Residue replacements in a minibinder directed at salmonid profilin

The target was profilin from Salmonidae.

Target sequence: MFSPHQQGMALPSLQHYVDRLMFEGQCADCALVNVSTRRVMAATPGGSLEHLTRREIRRILARKREAIQTQGVSLGGLRCALVRDNMVTPGERSMDLRTKHRPSRGVAVRRTRHLLLVLLGNRGISSGFLNHKAYQMAACLRNAGSSQLA

Starting minibinder sequence: MSARELWKEFKKQFKEYVKEKLKKSGSSGSISSLSPEELQELFFEFFSIFYRKLRKRRIKNLRKIYKFFLKNFKDVLLQ

This is the structural model for those sequences.
Amino acid sequence: MFSPHQQGMALPSLQHYVDRLMFEGQCADCALVNVSTRRVMAATPGGSLEHLTRREIRRILARKREAIQTQGVSLGGLRCALVRDNMVTPGERSMDLRTKHRPSRGVAVRRTRHLLLVLLGNRGISSGFLNHKAYQMAACLRNAGSSQLA
Amino acid sequence: MSARELWKEFKKQFKEYVKEKLKKSGSSGSISSLSPEELQELFFEFFSIFYRKLRKRRIKNLRKIYKFFLKNFKDVLLQ
């Protein structure tokens, strides 16, 4: 069990990381989800991803991937087509998707030990770019914040 | 309250926040002496604090205000 006294450390909040990513201007939306509780811990205010449901998150995190492959994926009410699923692949733990509603936008999902990162790209942003940004964000969070999920 | 009014409030409080941070670190520098990177870090620190206050005040159109603040801060960095 994580100690409450870690809350007094002068470390950046999870919302700080969302705001930095949004400031760069390539993403339309971003959310950081606690894997254990399936709660959205930080997200772009007023965006779709702050409304990610526990059911949506459970489907993303499930070890059996049949439901995603046969029934599709919804994220914050945004229907998405799966492009690539590496969530159960050791060393990867990522997914690439695209929204079905036009204009189609890229979505990148990446899991760390404690967090699920969900990024929605602006129009014209490539899936590769979003995948890379998710990777970079995961690395930053791992270095700064994994001990703070208590 | 309009996004412009909130931005004015934010800027005033942000300047005070930066002054307090510099004072506690023992720095004699001012906000104008900070690198863009240093200013950006302090911005996001204070932005999260200020935004939580806005949520408590139940301000409408928070997404629009959020985008307005980020755009205006980019303008600050570009001068």

No experimental measurements were used; the structures and binding effects alike were computational predictions.

1. Predicted affinity for the L62R mutant rose above that of the starting design, the first parent. In binder helix 3, Leu62 had lacked a stable partner, whereas the longer, positively charged arginine formed a salt bridge with target Glu50. Binder Arg55 lost its own bridge to that glutamate, so the contacts showed an exchange of partners without fully explaining the gain. This mutant became the parent.

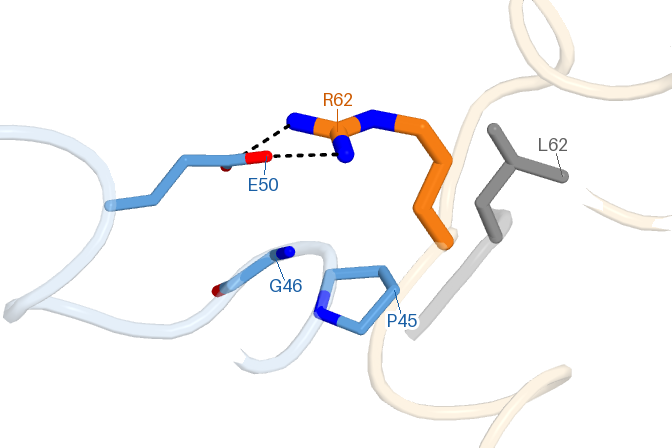
L62R beside target Pro45, Gly46 and Glu50, with the old side chain in gray, the new one in orange and target residues in blue. Dashes in these pictures mark polar contacts in a single prediction; the text counts only contacts that most of the models share.

2. The predicted effect of E45S+L70W+K74F on binding was strongly negative. In helix 3, binder Leu70 had rested against target Met22 and Phe23, and binder Lys74 had both touched Phe23 and hydrogen-bonded to its backbone. Binder Glu45, in helix 2, had only grazed the target. The mutant could not be placed reliably, leaving crowding by tryptophan and loss of the lysine's bond as possible causes. The parent was retained.

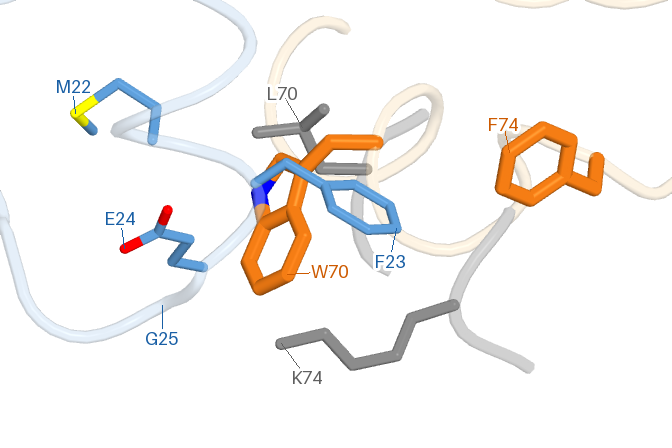
L70W+K74F with target Met22, Phe23, Glu24 and Gly25.

3. Given F47L, the binder was predicted to bind the target better. Leucine lay against target Asp19 from helix 2, as phenylalanine had. Elsewhere, binder Arg55 recovered its salt bridge to target Glu50, and binder Leu42 parted from target Phe2. A smaller side chain may have let the helix settle more comfortably beside the aspartate. The replacement was carried forward.

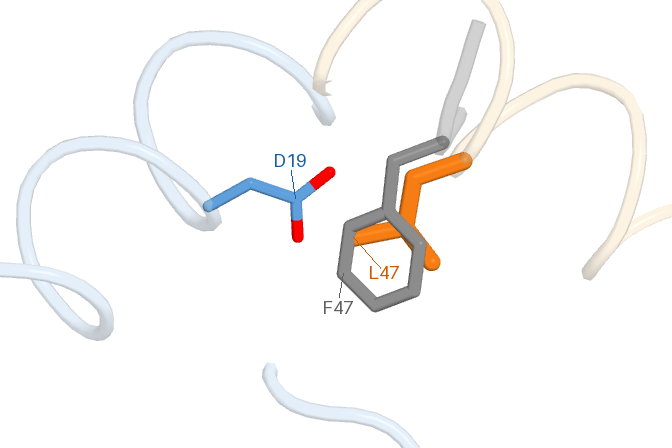
F47L with target Asp19.

4. After F44H+K74I, the binder was expected to bind far more loosely. Binder Phe44, in helix 2, had covered target His16, Asp19, Arg20 and Phe23. Histidine offered a smaller, more polar ring, and isoleucine could not reproduce the side-chain hydrogen bonding of binder Lys74. Either loss could have mattered, but no dependable model of the complex emerged, and both replacements were discarded.

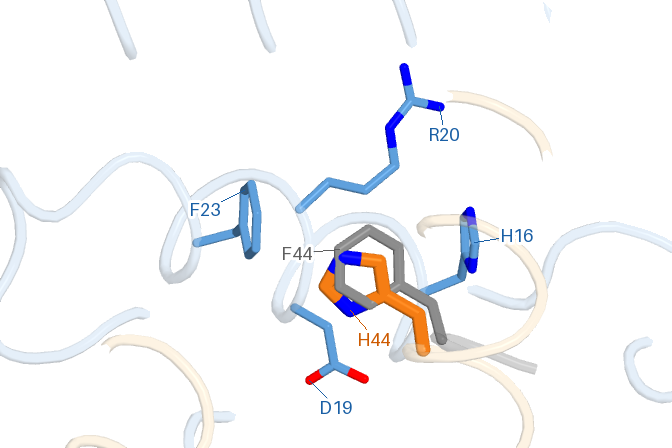
F44H with target His16, Asp19, Arg20 and Phe23.

5. Predicted affinity for the E41Q+L70V mutant fell sharply. Binder Glu41, in helix 2, had touched target Phe2, hydrogen-bonded to target His16 and formed a salt bridge with target Arg20. Glutamine removed the charge, while valine shortened the side chain facing target Met22 and Phe23. The mutant's placement was uncertain, and the two effects could not be separated. The parent stood.

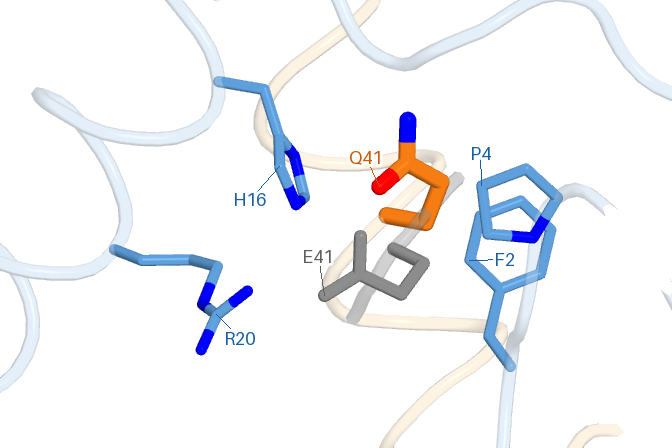
E41Q with target Phe2, Pro4, His16 and Arg20.

6. The computed effect of Q40L+E41N on binding was positive. In helix 2, binder Leu40 kept the glutamine's contact with target Phe23, plausibly giving the ring a better hydrophobic partner. Binder Asn41 lay against target His16 and hydrogen-bonded to target Arg20, whose salt bridge passed to binder Glu37. Binder Leu42 also reached target Met9. Neither replacement could be credited alone, and both entered the parent.

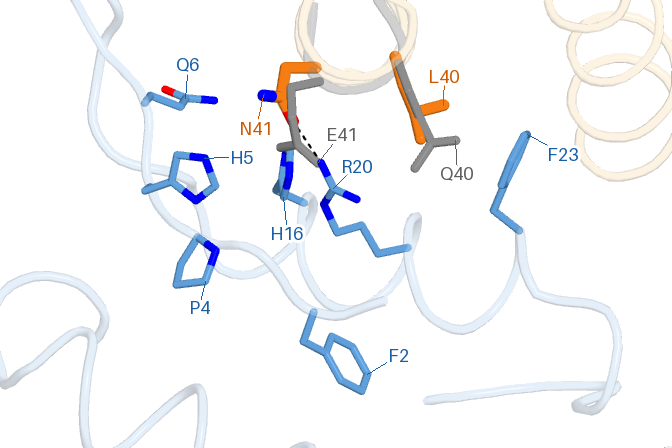
Q40L+E41N with target residues including His16, Arg20 and Phe23.

7. With S48T+R55Y+L70K, the binder was predicted to bind much worse. In this parent, binder Ser48 and Arg55 had only brushed target Gln15 and Glu50, respectively, while binder Leu70 sat against target Met22 and Phe23. Placing a charge on that hydrophobic patch was the likeliest cause, although there was no trustworthy complex to confirm it. The mutant was set aside.

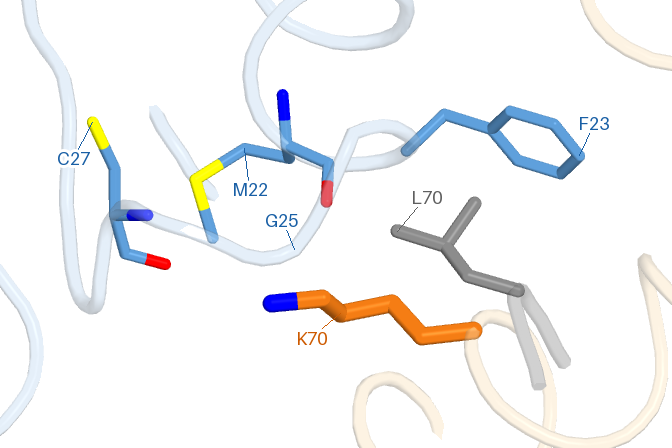
L70K, superimposed on the parent's pose, with target Met22, Phe23, Gly25 and Cys27.

8. After L70R alone, modelled binding was far looser. Arginine still met target Met22 and Phe23 and added a hydrogen bond to the backbone of target Cys27, but the binder shifted. Its Leu40 left target Phe23, and its Arg62 lost target Gly46 and Glu50. The long, charged side chain apparently fitted only at the expense of contacts elsewhere, and the parent kept leucine.

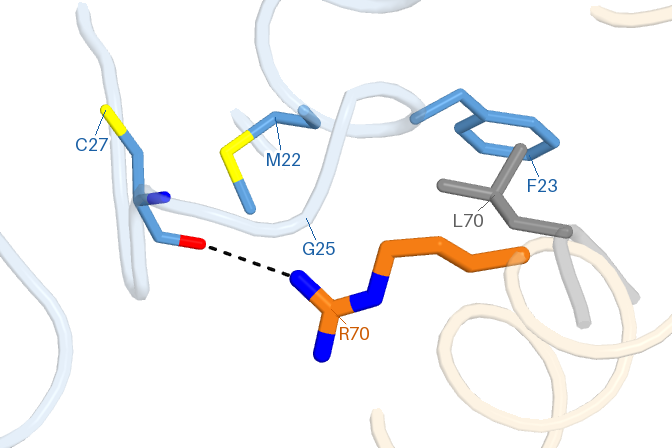
L70R with target Met22, Phe23, Gly25 and Cys27.

9. Predicted affinity for the S25A+P36F+Y51M mutant went up. In helix 2, methionine took over the tyrosine's contact with target Pro45, and its flexible, nonpolar chain may have suited the proline ring. Binder positions 25, in helix 1, and 36, in helix 2, had no persistent target contact before or after, and binder Leu77 lost target Phe23. The contacts left the source of the gain unresolved. All three replacements were kept.

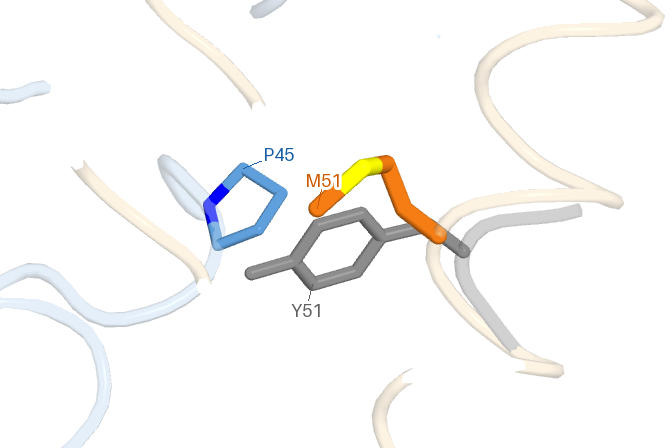
Y51M with target Pro45.

10. The effect of F44N on predicted binding was strongly negative. Where phenylalanine had spanned target His16, Asp19, Arg20 and Phe23, the small, polar asparagine reached only Asp19. A new contact between binder Leu40 and target Arg20 evidently did not compensate. This suggested that position 44 needed nonpolar bulk against the target helix, and the parent was unchanged.

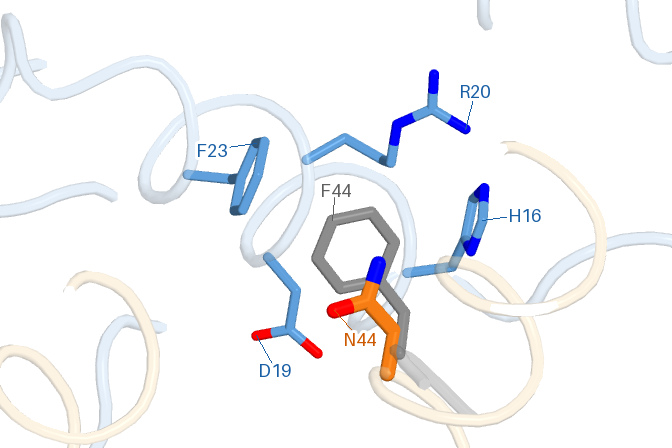
F44N with target His16, Asp19, Arg20 and Phe23.

11. Given A25K+R63Q+F73M, the binder was expected to bind about as well as the parent. In helix 3, binder Arg63 had touched target Gly46 near the similarly charged target Arg105. Gln63 removed that charge, touched target Gly46 and Gly47, and hydrogen-bonded to the backbone of target Ala28 and, through its own backbone, Pro45. Binder Met73 largely lost the phenylalanine's contact with target Phe23, and position 25 stayed unengaged. Gains and losses may have cancelled; the parent was retained.

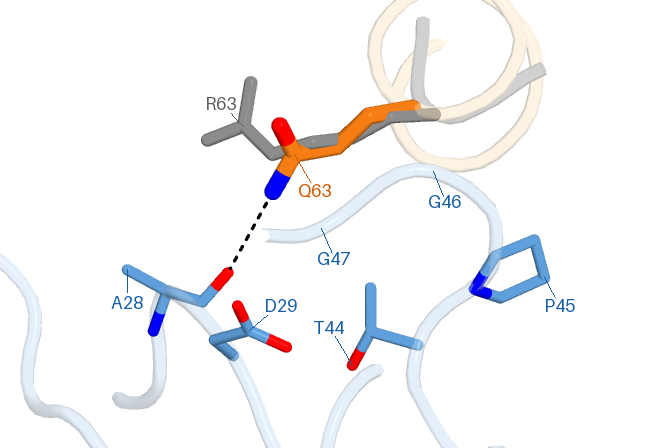
R63Q with target residues including Ala28, Pro45, Gly46 and Gly47.

12. After R62H+R63E+L70D, the binder was predicted to bind far more weakly, and its position on the target became uncertain. The replacements removed both arginines beside target Gly46, including a partner of target Glu50, and put a carboxylate where leucine had faced target Met22 and Phe23. The aspartate was a plausible cause, given the earlier sensitivity of position 70, but was not tested alone. None was adopted.

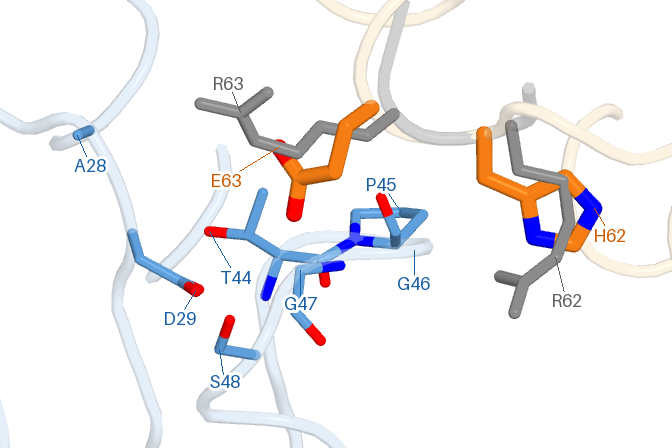
R62H+R63E, superimposed on the parent's pose, with target residues including Ala28, Pro45, Gly46 and Gly47.

13. Predicted affinity for the R62D mutant stayed about the same. Arginine had touched target Gly46 and paired with target Glu50, whereas aspartate lay against target Pro45. Tolerance of this charge reversal implied that the salt bridge was dispensable here, perhaps because binder Arg55 also paired with the glutamate. The parent kept Arg62.

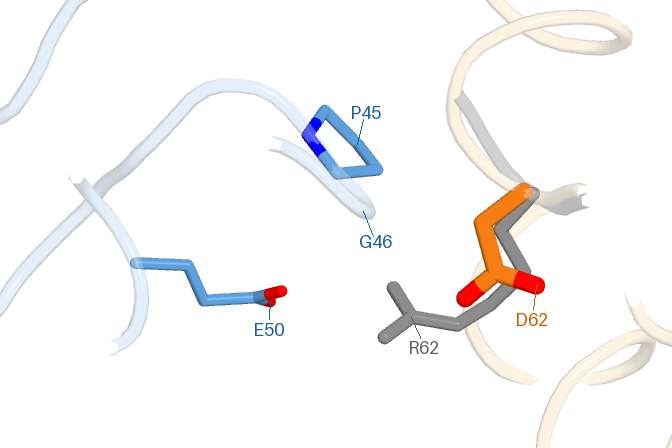
R62D with target Pro45, Gly46 and Glu50.

14. The computed effect of A25I+R55N on binding was roughly neutral. Binder position 25 remained out of steady contact, and asparagine gave up the salt bridge from helix 2 to target Glu50. Binder Arg62 was still available, which supported the inference that the glutamate did not need both arginines. Neither replacement was carried forward.

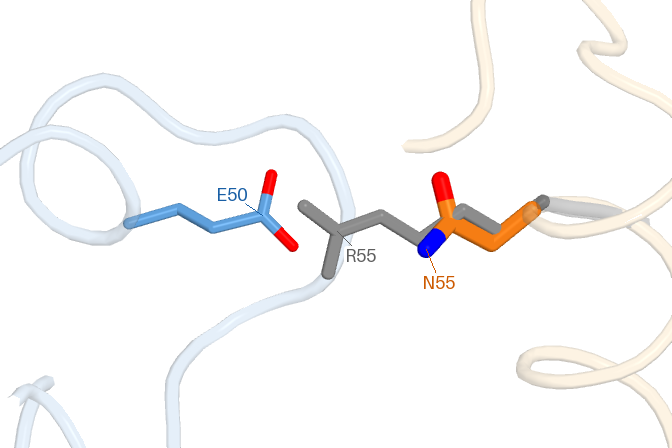
R55N with target Glu50.

15. With E38W, the binder was predicted to bind much as before. Binder Glu38, in helix 2, had made no lasting target contact, while the larger tryptophan reached target Met9. This added hydrophobic contact seemed to contribute little, and the parent stood.

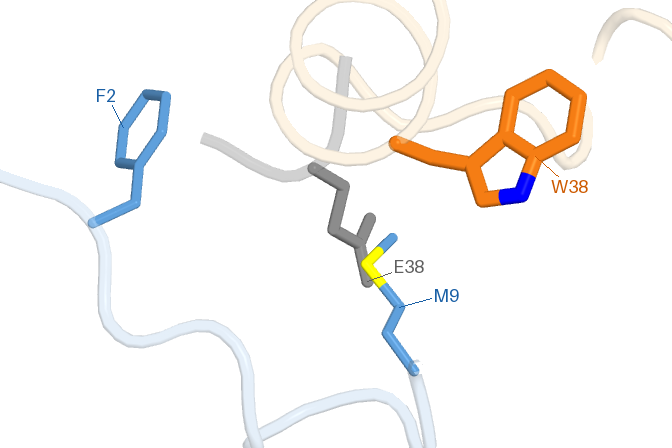
E38W with target Phe2 and Met9.

16. After S2T+F44L+I59P, the binder was expected to bind more tightly. Binder Leu44 preserved the contacts with target His16, Asp19 and Arg20 but not Phe23, which binder Lys74 also released. Binder Phe36 now met that ring, and binder Leu40 gained target Arg20. Unlike asparagine, leucine apparently supplied enough nonpolar surface at position 44. Binder loop positions 2 and 59 stayed clear of the target, though an effect through the fold could not be excluded. This mutant became the parent.

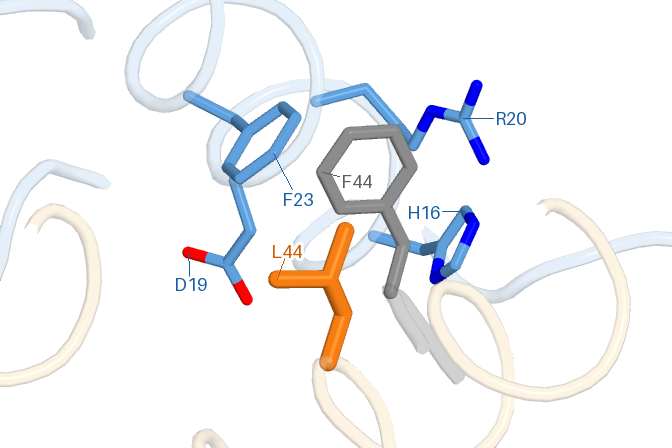
F44L with target His16, Asp19, Arg20 and Phe23.

17. Predicted affinity for the R63Y mutant was essentially unchanged. Tyrosine kept the arginine's contacts with target Gly46 and Gly47, added target Thr44 and hydrogen-bonded to the backbone of target Ala28. Binder Lys67 exchanged its own bond to that backbone for contact with target Met22, and binder Arg62 left target Pro45. The interactions seemed merely redistributed, and the replacement was not kept.

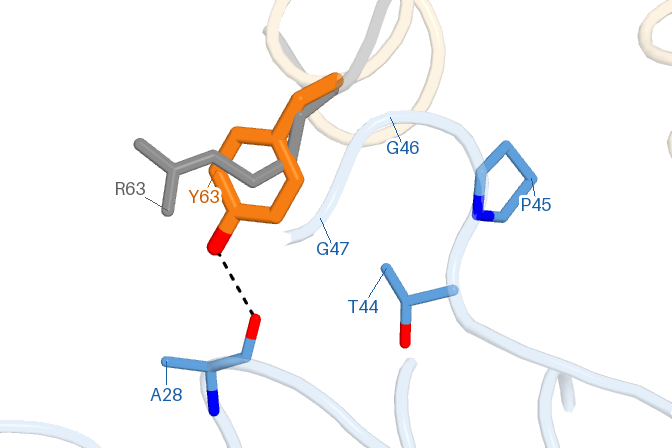
R63Y with target Ala28, Thr44, Pro45, Gly46 and Gly47.

18. The predicted effect of L40D+R62F on binding was strongly negative. Binder Asp40 still touched target Phe23 but lost Arg20, and binder Phe62 kept target Pro45 but lost Gly46 and Glu50. Binder Phe36 also left target Phe23, binder Glu37 lost its salt bridge to target Arg20, and binder Asn41 its hydrogen bond to target His16. Since position 62 had earlier tolerated losing arginine, a charge beside the aromatic ring was the likelier, though unproven, cause. The parent was retained.

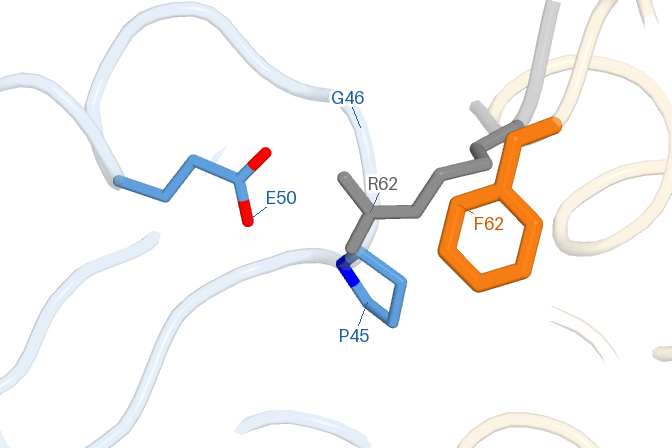
R62F with target Pro45, Gly46 and Glu50.

The best design overall was mutant 16, which carried S2T+S25A+P36F+Q40L+E41N+F44L+F47L+Y51M+I59P+L62R. It was predicted to bind far better than the starting design, and its interface was modelled with confidence.

Final sequence: MTARELWKEFKKQFKEYVKEKLKKAGSSGSISSLSFEELLNLFLEFLSIFMRKLRKRRPKNRRKIYKFFLKNFKDVLLQ

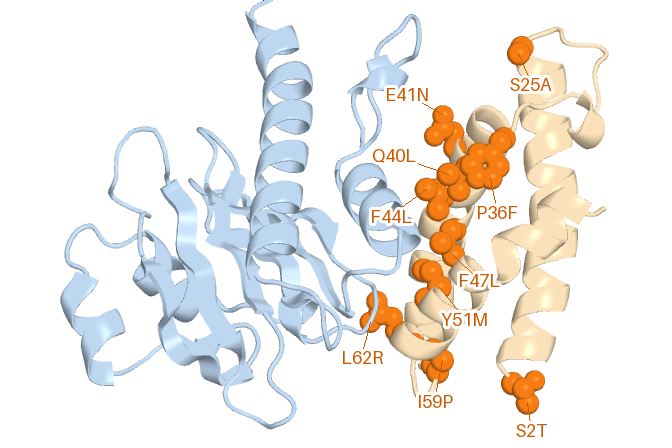
The final complex, with the target in pale blue, the binder in pale orange and side chains that differ from the start as orange spheres.

Taken together, the predictions favored nonpolar side chains over the target helix bearing His16, Asp19, Arg20, Met22 and Phe23. Binder Phe36, Leu40, Leu70 and Phe73 gathered around target Phe23, while position 44 was suited by leucine or phenylalanine. Polar groups complemented this surface: binder Glu37 paired with target Arg20, binder Asn41 hydrogen-bonded to target His16 and Arg20, and binder Tyr66, which was never varied, hydrogen-bonded to target Asp19.

The target loop from Thr44 to Gly47 and the nearby Glu50 appeared more permissive. Here the favored design placed binder Met51 on target Pro45 and binder Arg55 and Arg62 beside target Glu50. Either arginine could be lost with little predicted change when the other remained, and binder position 63 accepted glutamine or tyrosine.

Above all, the predictions favored keeping leucine at binder position 70, where every mutant fared far worse, although only arginine was tested alone. They also argued against a small polar residue at position 44 and, less certainly, an acidic one at position 40. Extra contacts from binder positions 38 and 63 brought no clear predicted benefit.